# Fitting an antibody Fv to a charged and hydrophobic surface of PemK

A surface that mixes charged side chains, exposed backbone and hydrophobic patches poses several chemical problems at once. A binder must pair the charges, replace the hydrogen bonds lost with displaced water, and cover the nonpolar groups without crowding them. The site on the growth inhibitor PemK from Sphingomonadales was such a surface, spread over strands and loops. All structures and binding outcomes described here were computed rather than measured.

The target sequence was: MKRGDIVTIADANAGDFASKPRPALVVQTNAFLQDHDSVTVCLITSQLAGLGMFRIPIAANPDTGLFKPSEICIDKVQSVWRHRVGQRIGNASNETMFAVDQALRRWLEL

The starting antibody Fv was: VH: QVQLVQSGAEVKKPGASVKVSCKAFGYTFTSSKIHWVRQAPGQGLEWVGWIDPKDGGTNYAQKFQGRVTMTRDTSISTAYMELSRLRSDDTAVYYCARPEGDSFGFAIWGQGTMVTVSS VL: DIQMTQSPSSVSASVGDRVTIACRASESISNNLNWYQQRPGKAPQLLIYAASKLQSGVPSRFSGSGSGTDFTLTINSLQPEDFATYYCQQLVYGRGTFGGGTKLEIK

Here is the predicted structure of the unmutated complex.
């Protein structure tokens, strides 16, 4: 697992799994991904909002592993427990990661 | 011509491991994931997992998690699938396959490798 | 993982017939469904991707339809080379699941 990977996040509240596992972009620094017990991610949604200041478009293809055109939600940056992180389904391009980096700086005022 | 060529048939005893190779020709090896699919005699197709040759990242079917290891050697454009702690019900033809373009369909398949597990 | 249910498990037909094969996903997979043909002793060959798109080199007598959970492969005017086993497959989030297969036999 590395920064820029697209992974699935399992719902830890196991009920009937009424919601699907959600795709997410790993944005945590590589230096702490191997041994840290949590992973910082941005959620990915196929519900395209069009309110795009903190929504980064990402394509549906075998490289990303997404099956619908989607948006990376910069405003949904969050930490999740490592045991909720599923296997990698794909990765974001360098171009996408550059846009994500700029949007996170703005969102976090860095 | 885009092609995947697999290693030859293997006969193994229960408890052993097998490593099947899949050599890519006619395209940039790192541009596409390699999937592995097996088929027991007279049975249907079963997805094992994929490896991304670009960085060695993997995704395994739950059934094989902990027993399968996929690797690659980019210098010889070859992907590998290793299955450990073999059982008789691991007897199957093992295929490598890849998608083409932005399609998720496996357009290119290797010829298959028969792995027989018997006492 | 998403389960794929394929029906029927076998079908007998004659050259020239029209045959339909059904595939159902346990949850919506949008149009992320592929169809394969497999002749005995051979690797599978891709026929249809994205539910309805014909792979290059595949005859136009093959067609696919459906979205969501219910999908159909149709073969119009069967030819002798079409007697094979057919599999559907989903690949949502890169994780594949195949249907159980449909064996198409000559009557």
């Amino acid at each position: 697992m590395k920064r820029g990977d697209i992974v699935t996040i399992a719902d830890a509240n196991a009920g009937d799994f009424a919601s699907k596992p959600r795709p997410a972009l790993v944005v945590q620094t590589n230096a702490f991904l191997q041994d840290h017990d949590s992973v910082t991610v941005c959620l990915i949604t196929s519900q395209l909002a069009g309110l795009g200041m903190f929504r980064i478009p990402i394509a549906a293809n075998p490289d990303t592993g997404l099956f619908k055109p989607s948006e990376i939600c910069i405003d949904k940056v969050q930490s999740v427990w490592r045991h909720r992180v599923g296997q990698r389904i794909g990765n974001a391009s360098n171009e996408t990661m550059f846009a994500v980096d700029q949007a996170l700086r703005r969102w976090l005022e860095l | 011509q885009v092609q995947l060529v697999q290693s030859g048939a293997e006969v193994k005893k229960p408890g052993a491991s097998v490593k099947v190779s899949c050599k890519a020709f006619g395209y940039t090896f790192t541009s596409s994931k390699i999937h592995w699919v097996r088929q027991a005699p007279g049975q249907g197709l079963e997805w094992v997992g994929w490896i991304d040759p670009k960085d060695g990242g993997t995704n395994y079917a739950q059934k094989f998690q902990g027993r399968v290891t996929m690797t690659r050697d980019t210098s010889i454009s070859t992907a590998y699938m290793e299955l450990s702690r073999l059982r008789s019900d691991d007897t199957a033809v093992y295929y490598c396959a890849r998608p083409e373009g932005d399609s998720f369909g496996f357009a290119i398949w290797g010829q298959g490798t028969m792995v027989t597990v018997s006492s | 993982d998403i389960q794929m249910t394929q029906s029927p498990s076998s079908v007998s037909a004659s050259v020239g017939d029209r045959v339909t094969i059904a595939c159902r996903a346990s949850e919506s997979i949008s149009n992320n469904l592929n169809w394969y043909q497999q002749r005995p002793g051979k690797a599978p060959q891709l026929l249809i991707y994205a539910a309805s798109k014909l792979q290059s080199g595949v005859p136009s007598r093959f067609s696919g339809s459906g979205s969501g959970t219910d999908f159909t492969l149709t073969i119009n005017s069967l030819q002798p080379e079409d007697f094979a086993t057919y599999y559907c497959q989903q690949l949502v989030y890169g994780r594949g699941t195949f249907g159980g297969g449909t064996k198409l036999e000559i009557k």

Binder residues carry the label HC (heavy chain) or LC (light chain), and unlabelled residues belong to PemK. Numbering runs sequentially along each chain and follows no antibody scheme.

In the starting model, CDR-H2 faced the basic part of the site. HC Asp52 formed a salt bridge with Arg88, and HC Asp55 paired with Lys2 and Arg88 despite lying near Asp5. HC Trp50 rested against Arg88 and Ile89, while HC Asn59 and the backbone of HC Tyr60 hydrogen-bonded to Gln87. HC Lys33 and CDR-H3 met the target loop around Pro62, and the light chain gathered around Phe67. Each design was built on and compared with the best so far, called the baseline.

## The heavy-chain loops around target Pro62

HC K54H + HC G101I was predicted to diminish binding sharply. In the starting Fv, HC Lys54 had only grazed Asn91, and HC Gly101 had only grazed Pro62. The variant could not be placed reliably on the target, so its contacts offered no explanation. A branched isoleucine may have distorted a loop that relied on glycine's flexibility, but the histidine could also have contributed.

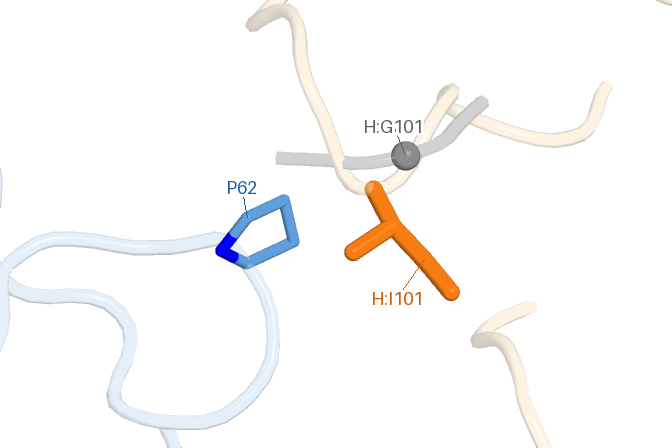
HC G101I beside target Pro62, with the variant laid onto the earlier pose, the old side chain in gray, the new one in orange and the target in blue. Throughout, dashed lines are the polar contacts of just the one model drawn; only those that persist from model to model count as bonds in the text.

The pair HC F104L + LC S28R was predicted to diminish binding. HC Phe104 had covered Asn61, Pro62 and Leu66, whereas the smaller leucine no longer reached Leu66. LC Ser28 had brushed Lys20, and the arginine found no stable partner. HC Lys33 gained a hydrogen bond to the Asp63 backbone, but reduced nonpolar coverage or a positive charge near Lys20 may have outweighed it. The starting Fv remained the baseline.

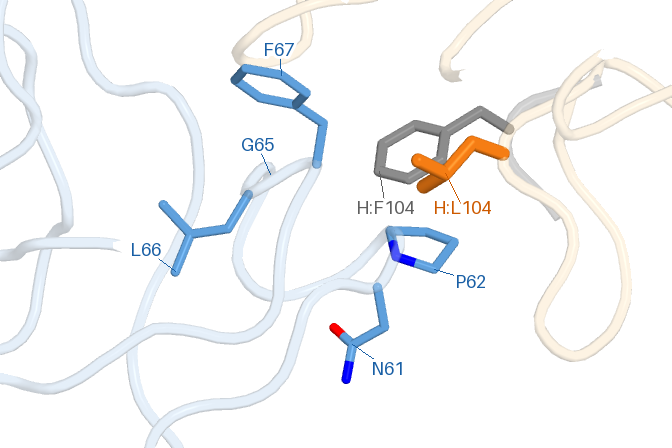
HC F104L with target Asn61, Pro62, Gly65, Leu66 and Phe67.

## CDR-L3 and its heavy-chain neighbours

With HC K54A + LC G94M, the prediction was a boost in binding. LC Gly94 had scarcely reached Gly65, but methionine lay against Pro62, Gly65 and Ile89, spanning the target's loop and strand. HC Ala54 made no lasting contact. Elsewhere, HC Lys33 gained a hydrogen bond to the Asp63 backbone and came near the like-charged Arg88, while LC Val92 and LC Tyr93 lost their packing against Phe67.

A flexible, nonpolar side chain plausibly filled space that glycine had left open. Removing a lysine near a basic patch may also have helped, so neither substitution could take sole credit. Both were carried into the new baseline.

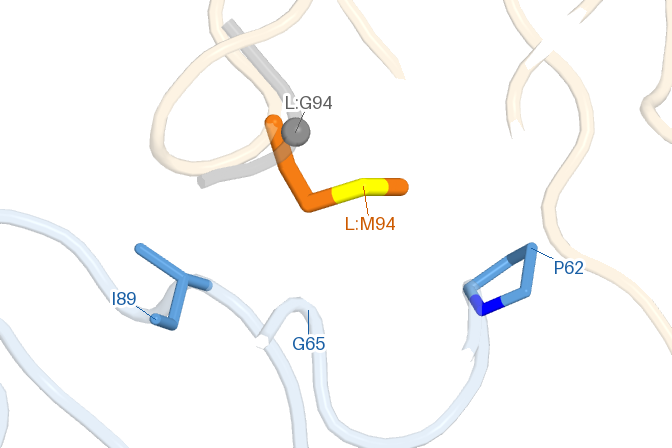
LC G94M with target Pro62, Gly65 and Ile89.

HC E100K left predicted binding essentially unchanged. Neither glutamate nor lysine at this CDR-H3 position held a steady contact with PemK, which probably explained why even a charge reversal was tolerated. The substitution was not kept.

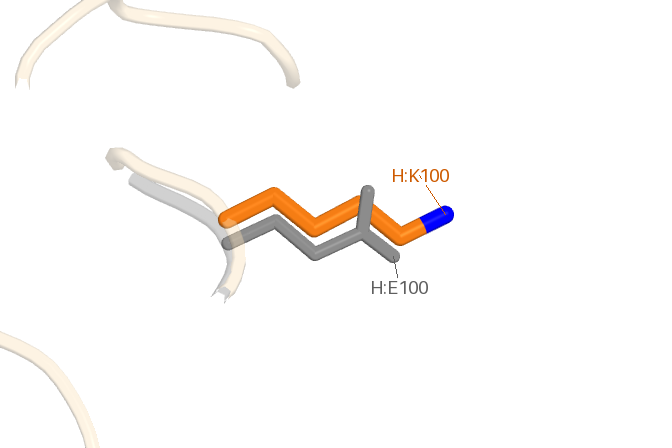
HC E100K, with no target residue near enough to be drawn.

Combining HC K33H + LC M94G was predicted to diminish binding greatly. HC Lys33 in CDR-H1 had donated hydrogen bonds to the backbone of Pro62 and Asp63, and LC Met94 had covered Pro62, Gly65 and Ile89. No dependable complex emerged for the variant. Histidine is shorter than lysine and usually neutral, and glycine has no side chain to pack, so the design probably loosened both polar and nonpolar holds on the same loop. It was discarded.

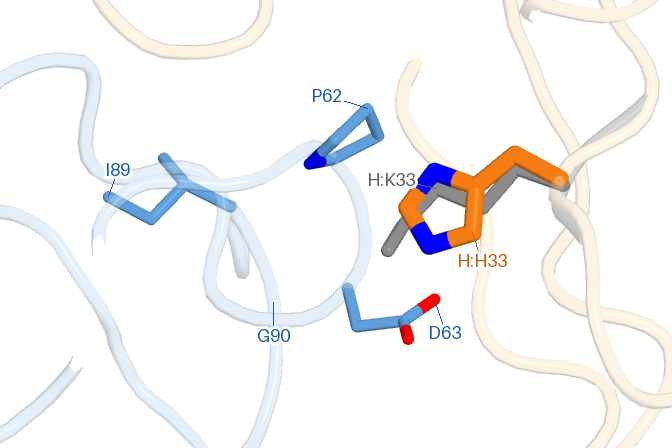
HC K33H laid onto the earlier pose, with target Pro62, Asp63, Ile89 and Gly90.

## CDR-H1 and CDR-H2 near target Asp63 and Arg88

HC S31D made no appreciable difference to predicted binding. Serine and aspartate alike only skimmed Asp63, apparently too lightly for the added negative charge to matter. The baseline kept its serine.

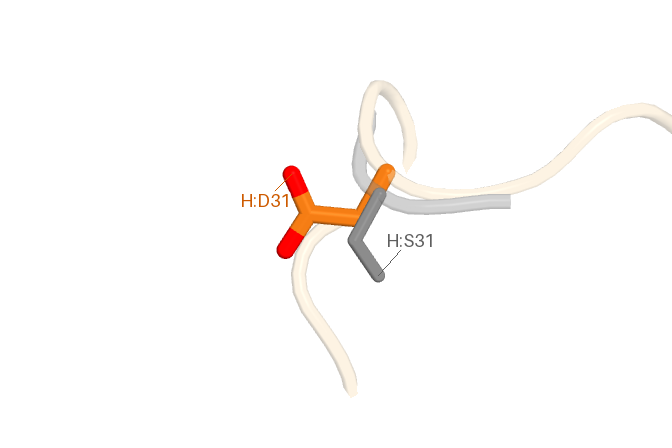
HC S31D, with no target residue within drawing distance.

HC D52W was predicted to diminish binding severely. The aspartate had formed a salt bridge with Arg88, and with tryptophan the binding pose became uncertain. Because this substitution stood alone, the loss could be assigned to HC position 52, although the missing charge and the added bulk could not be told apart as causes. The aspartate stayed.

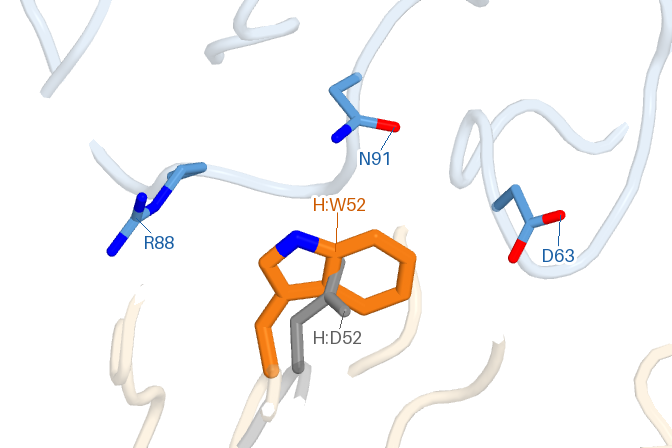
HC D52W with target Asp63, Arg88 and Asn91.

## The aromatic side chains of the binder

For HC A54K + HC F104W, predicted binding was greatly diminished. HC Phe104 had contacted Asn61, Pro62, Gly65 and Phe67 in the baseline, and tryptophan extended this to Ala60 and Leu66. LC Val92 and LC Tyr93 regained Phe67, while the restored HC Lys54 lightly touched Asp63 and Asn91. However, HC Pro99 lost its packing against Pro62, and HC Lys33 lost its bond to the Asp63 backbone and its proximity to Arg88.

Broader contact thus did not mean a better fit. The larger ring may have displaced its neighbours, and the lysine may have added a cost of its own. Neither was retained.

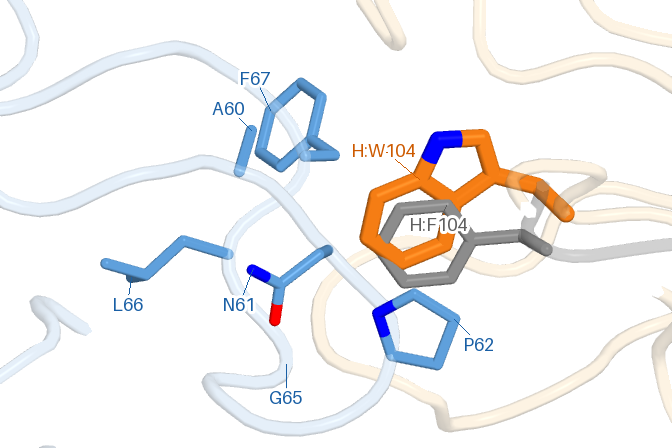
HC F104W with target Ala60, Asn61, Pro62, Gly65, Leu66 and Phe67.

LC Y93F was predicted to leave binding about where it was. The tyrosine had packed against Thr8, Pro23 and Ile89 and hydrogen-bonded to the Pro21 backbone. Phenylalanine preserved that packing and met Pro21 through nonpolar contact instead, suggesting that the ring mattered more than the hydroxyl. Tyrosine remained in the baseline.

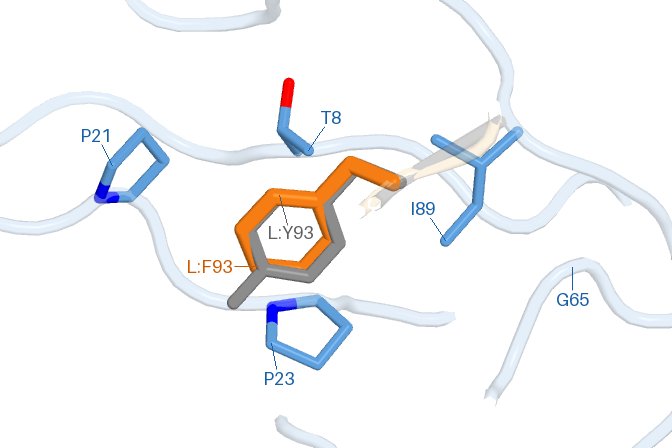
LC Y93F with target Thr8, Pro21, Pro23, Gly65 and Ile89.

Together, HC W50I + HC F104V were predicted to diminish binding steeply. HC Trp50 had lain against Arg88 and Ile89, and HC Phe104 against the loop from Asn61 to Phe67. The variant had no trustworthy pose and was set aside. Smaller, branched side chains probably could not reproduce the broad faces of these rings, though the share of each substitution was unresolved.

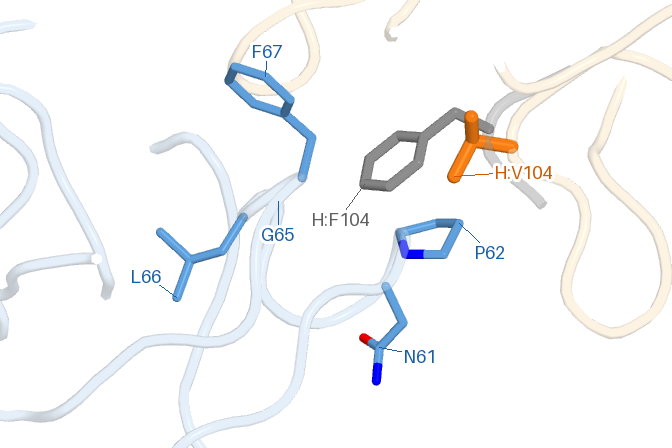
HC F104V laid onto the earlier pose, with target Asn61, Pro62, Gly65, Leu66 and Phe67.

## The second CDR of each chain

HC N59Q was predicted to diminish binding by a wide margin. Asparagine had rested against Gln87 and hydrogen-bonded to the Arg88 backbone. Glutamine, longer by a methylene group, still touched Gln87 but bonded to it instead of to Arg88. HC Trp50 also lost its packing against Arg88, and HC Lys33 no longer bonded to Asp63 or lay near Arg88. The shorter amide, which was retained, seemed to set the spacing for this part of the interface.

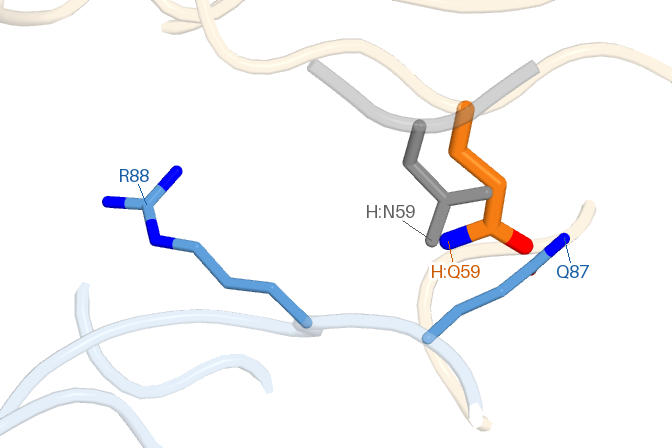
HC N59Q with target Gln87 and Arg88.

With LC K53N, predicted binding held roughly steady. This CDR-L2 position made no persistent contact with PemK as either lysine or asparagine, so its charge appeared to matter little. The baseline was unchanged.

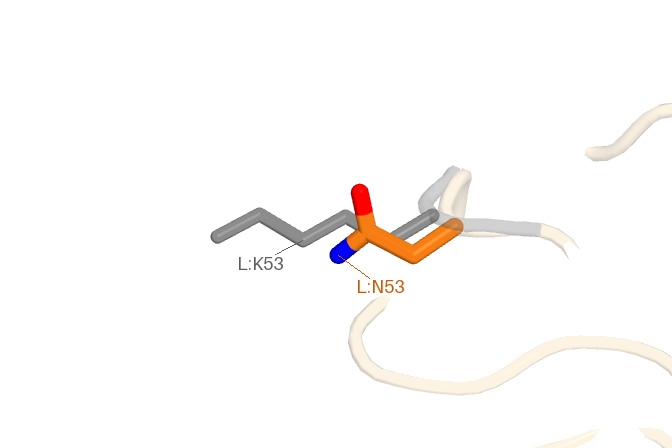
LC K53N, with no target residue close enough to appear.

## CDR-H3 and the light chain at target Pro62 and Phe67

HC P99N was predicted to boost binding. Asparagine sat against Pro62, as proline had, and the differences appeared elsewhere. LC Val92 and LC Tyr93 regained their packing against Phe67, while HC Lys33 lost its bond to the Asp63 backbone and LC Met94 lost Ile89. Replacing proline near the base of CDR-H3 may have let the loops settle differently, but the local contact did not explain the gain. This design became the baseline.

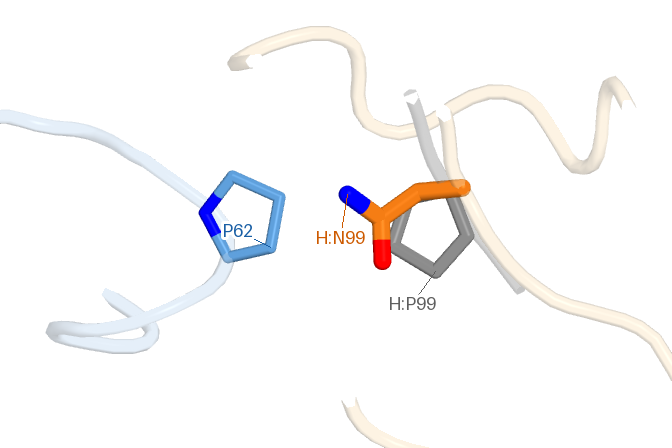
HC P99N beside target Pro62.

The design carrying HC N99L + LC V92F showed diminished predicted binding. Leucine still met Pro62, and phenylalanine still met Phe67. Around them, HC Phe104 gained Phe67 and LC Met94 regained Ile89, but HC Asp102 lost Asn61 and LC Tyr93 lost Phe67. The added hydrophobic bulk seemed to redistribute the packing without improving it, and neither substitution was carried forward.

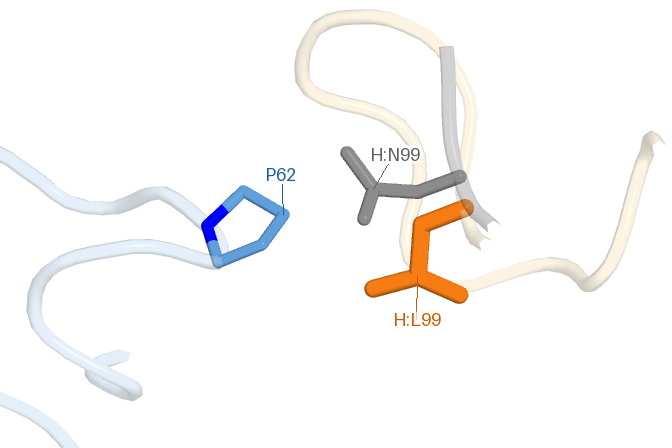
HC N99L beside target Pro62.

## The CDR-H2 carboxylates at target Lys2 and Arg88

HC D52Q + LC N32S was predicted to diminish binding. The salt bridge from HC Asp52 to Arg88 gave way to glancing contacts between glutamine and both Asp63 and Arg88, and HC Lys33 was no longer close to Arg88. In CDR-L1, serine packed against Phe67 as asparagine had. The lost ion pair was the likelier cause, consistent with the earlier tryptophan result, although the serine was not tested alone. The baseline stood.

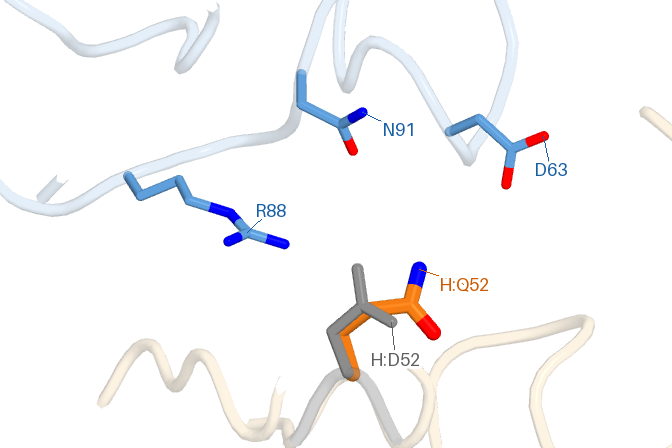
HC D52Q with target Asp63, Arg88 and Asn91.

In HC S31N + HC D55E, the substitutions were predicted to diminish binding strongly. HC Asn31 only skimmed Asp63, like the serine before it. HC Glu55 kept the salt bridge to Arg88 and avoided Asp5, but lost the bridge to Lys2. Since HC position 31 had tolerated aspartate, suspicion fell on the glutamate, whose extra length may have moved the carboxylate from a spot where it could serve both basic residues. The pair was not adopted.

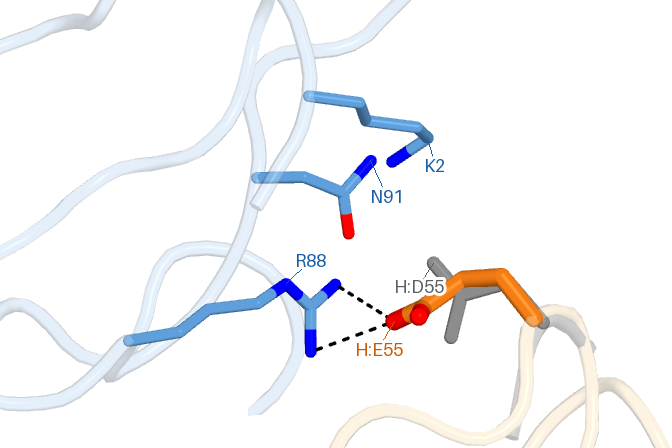
HC D55E with target Lys2, Arg88 and Asn91.

## The whole interface

The best design combined HC K54A + HC P99N + LC G94M. It had a confidently modelled interface, and its substitutions together were predicted to boost binding greatly over the starting Fv.

Its sequence was: VH: QVQLVQSGAEVKKPGASVKVSCKAFGYTFTSSKIHWVRQAPGQGLEWVGWIDPADGGTNYAQKFQGRVTMTRDTSISTAYMELSRLRSDDTAVYYCARNEGDSFGFAIWGQGTMVTVSS VL: DIQMTQSPSSVSASVGDRVTIACRASESISNNLNWYQQRPGKAPQLLIYAASKLQSGVPSRFSGSGSGTDFTLTINSLQPEDFATYYCQQLVYMRGTFGGGTKLEIK

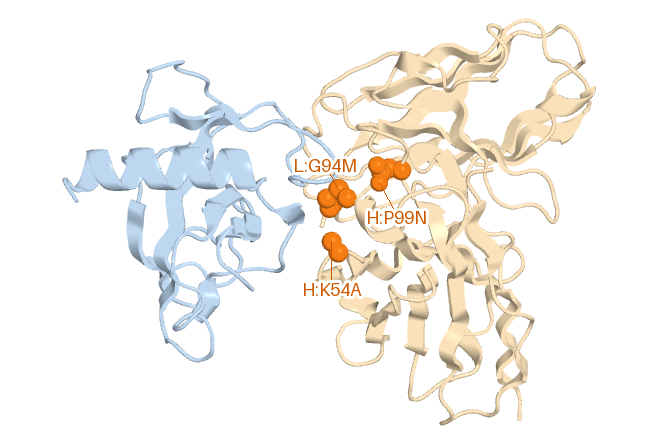
The whole final complex, with PemK in pale blue, the binder in pale orange and the side chains that differ from the start as orange spheres.

At the target's basic patch, the predictions favored short, precisely placed polar groups: aspartate at HC 52 for Arg88, aspartate at HC 55 for Lys2 and Arg88, and asparagine at HC 59 for the Arg88 backbone. Tryptophan at HC 50 supplied a flat face against Arg88 and Ile89.

Around Pro62, they favored lysine at HC 33 as a donor to the target backbone, asparagine at HC 99 and phenylalanine at HC 104, along with methionine at LC 94, which arrived together with alanine at HC 54. Either tyrosine or phenylalanine served at LC 93 against Thr8, Pro23 and Ile89, while modest side chains at LC 30, 32 and 92 bordered Phe67.

The predictions argued most directly against replacing the carboxylate at HC 52 or lengthening the amide at HC 59. Paired substitutions also cautioned against lengthening HC 55, shrinking HC 50, resizing HC 104, or adding bulk at HC 101 or LC 92. Charge changes at HC 31, HC 100 and LC 53 offered no predicted gain. Overall, the favored binder matched this surface in side-chain length and shape as well as in charge.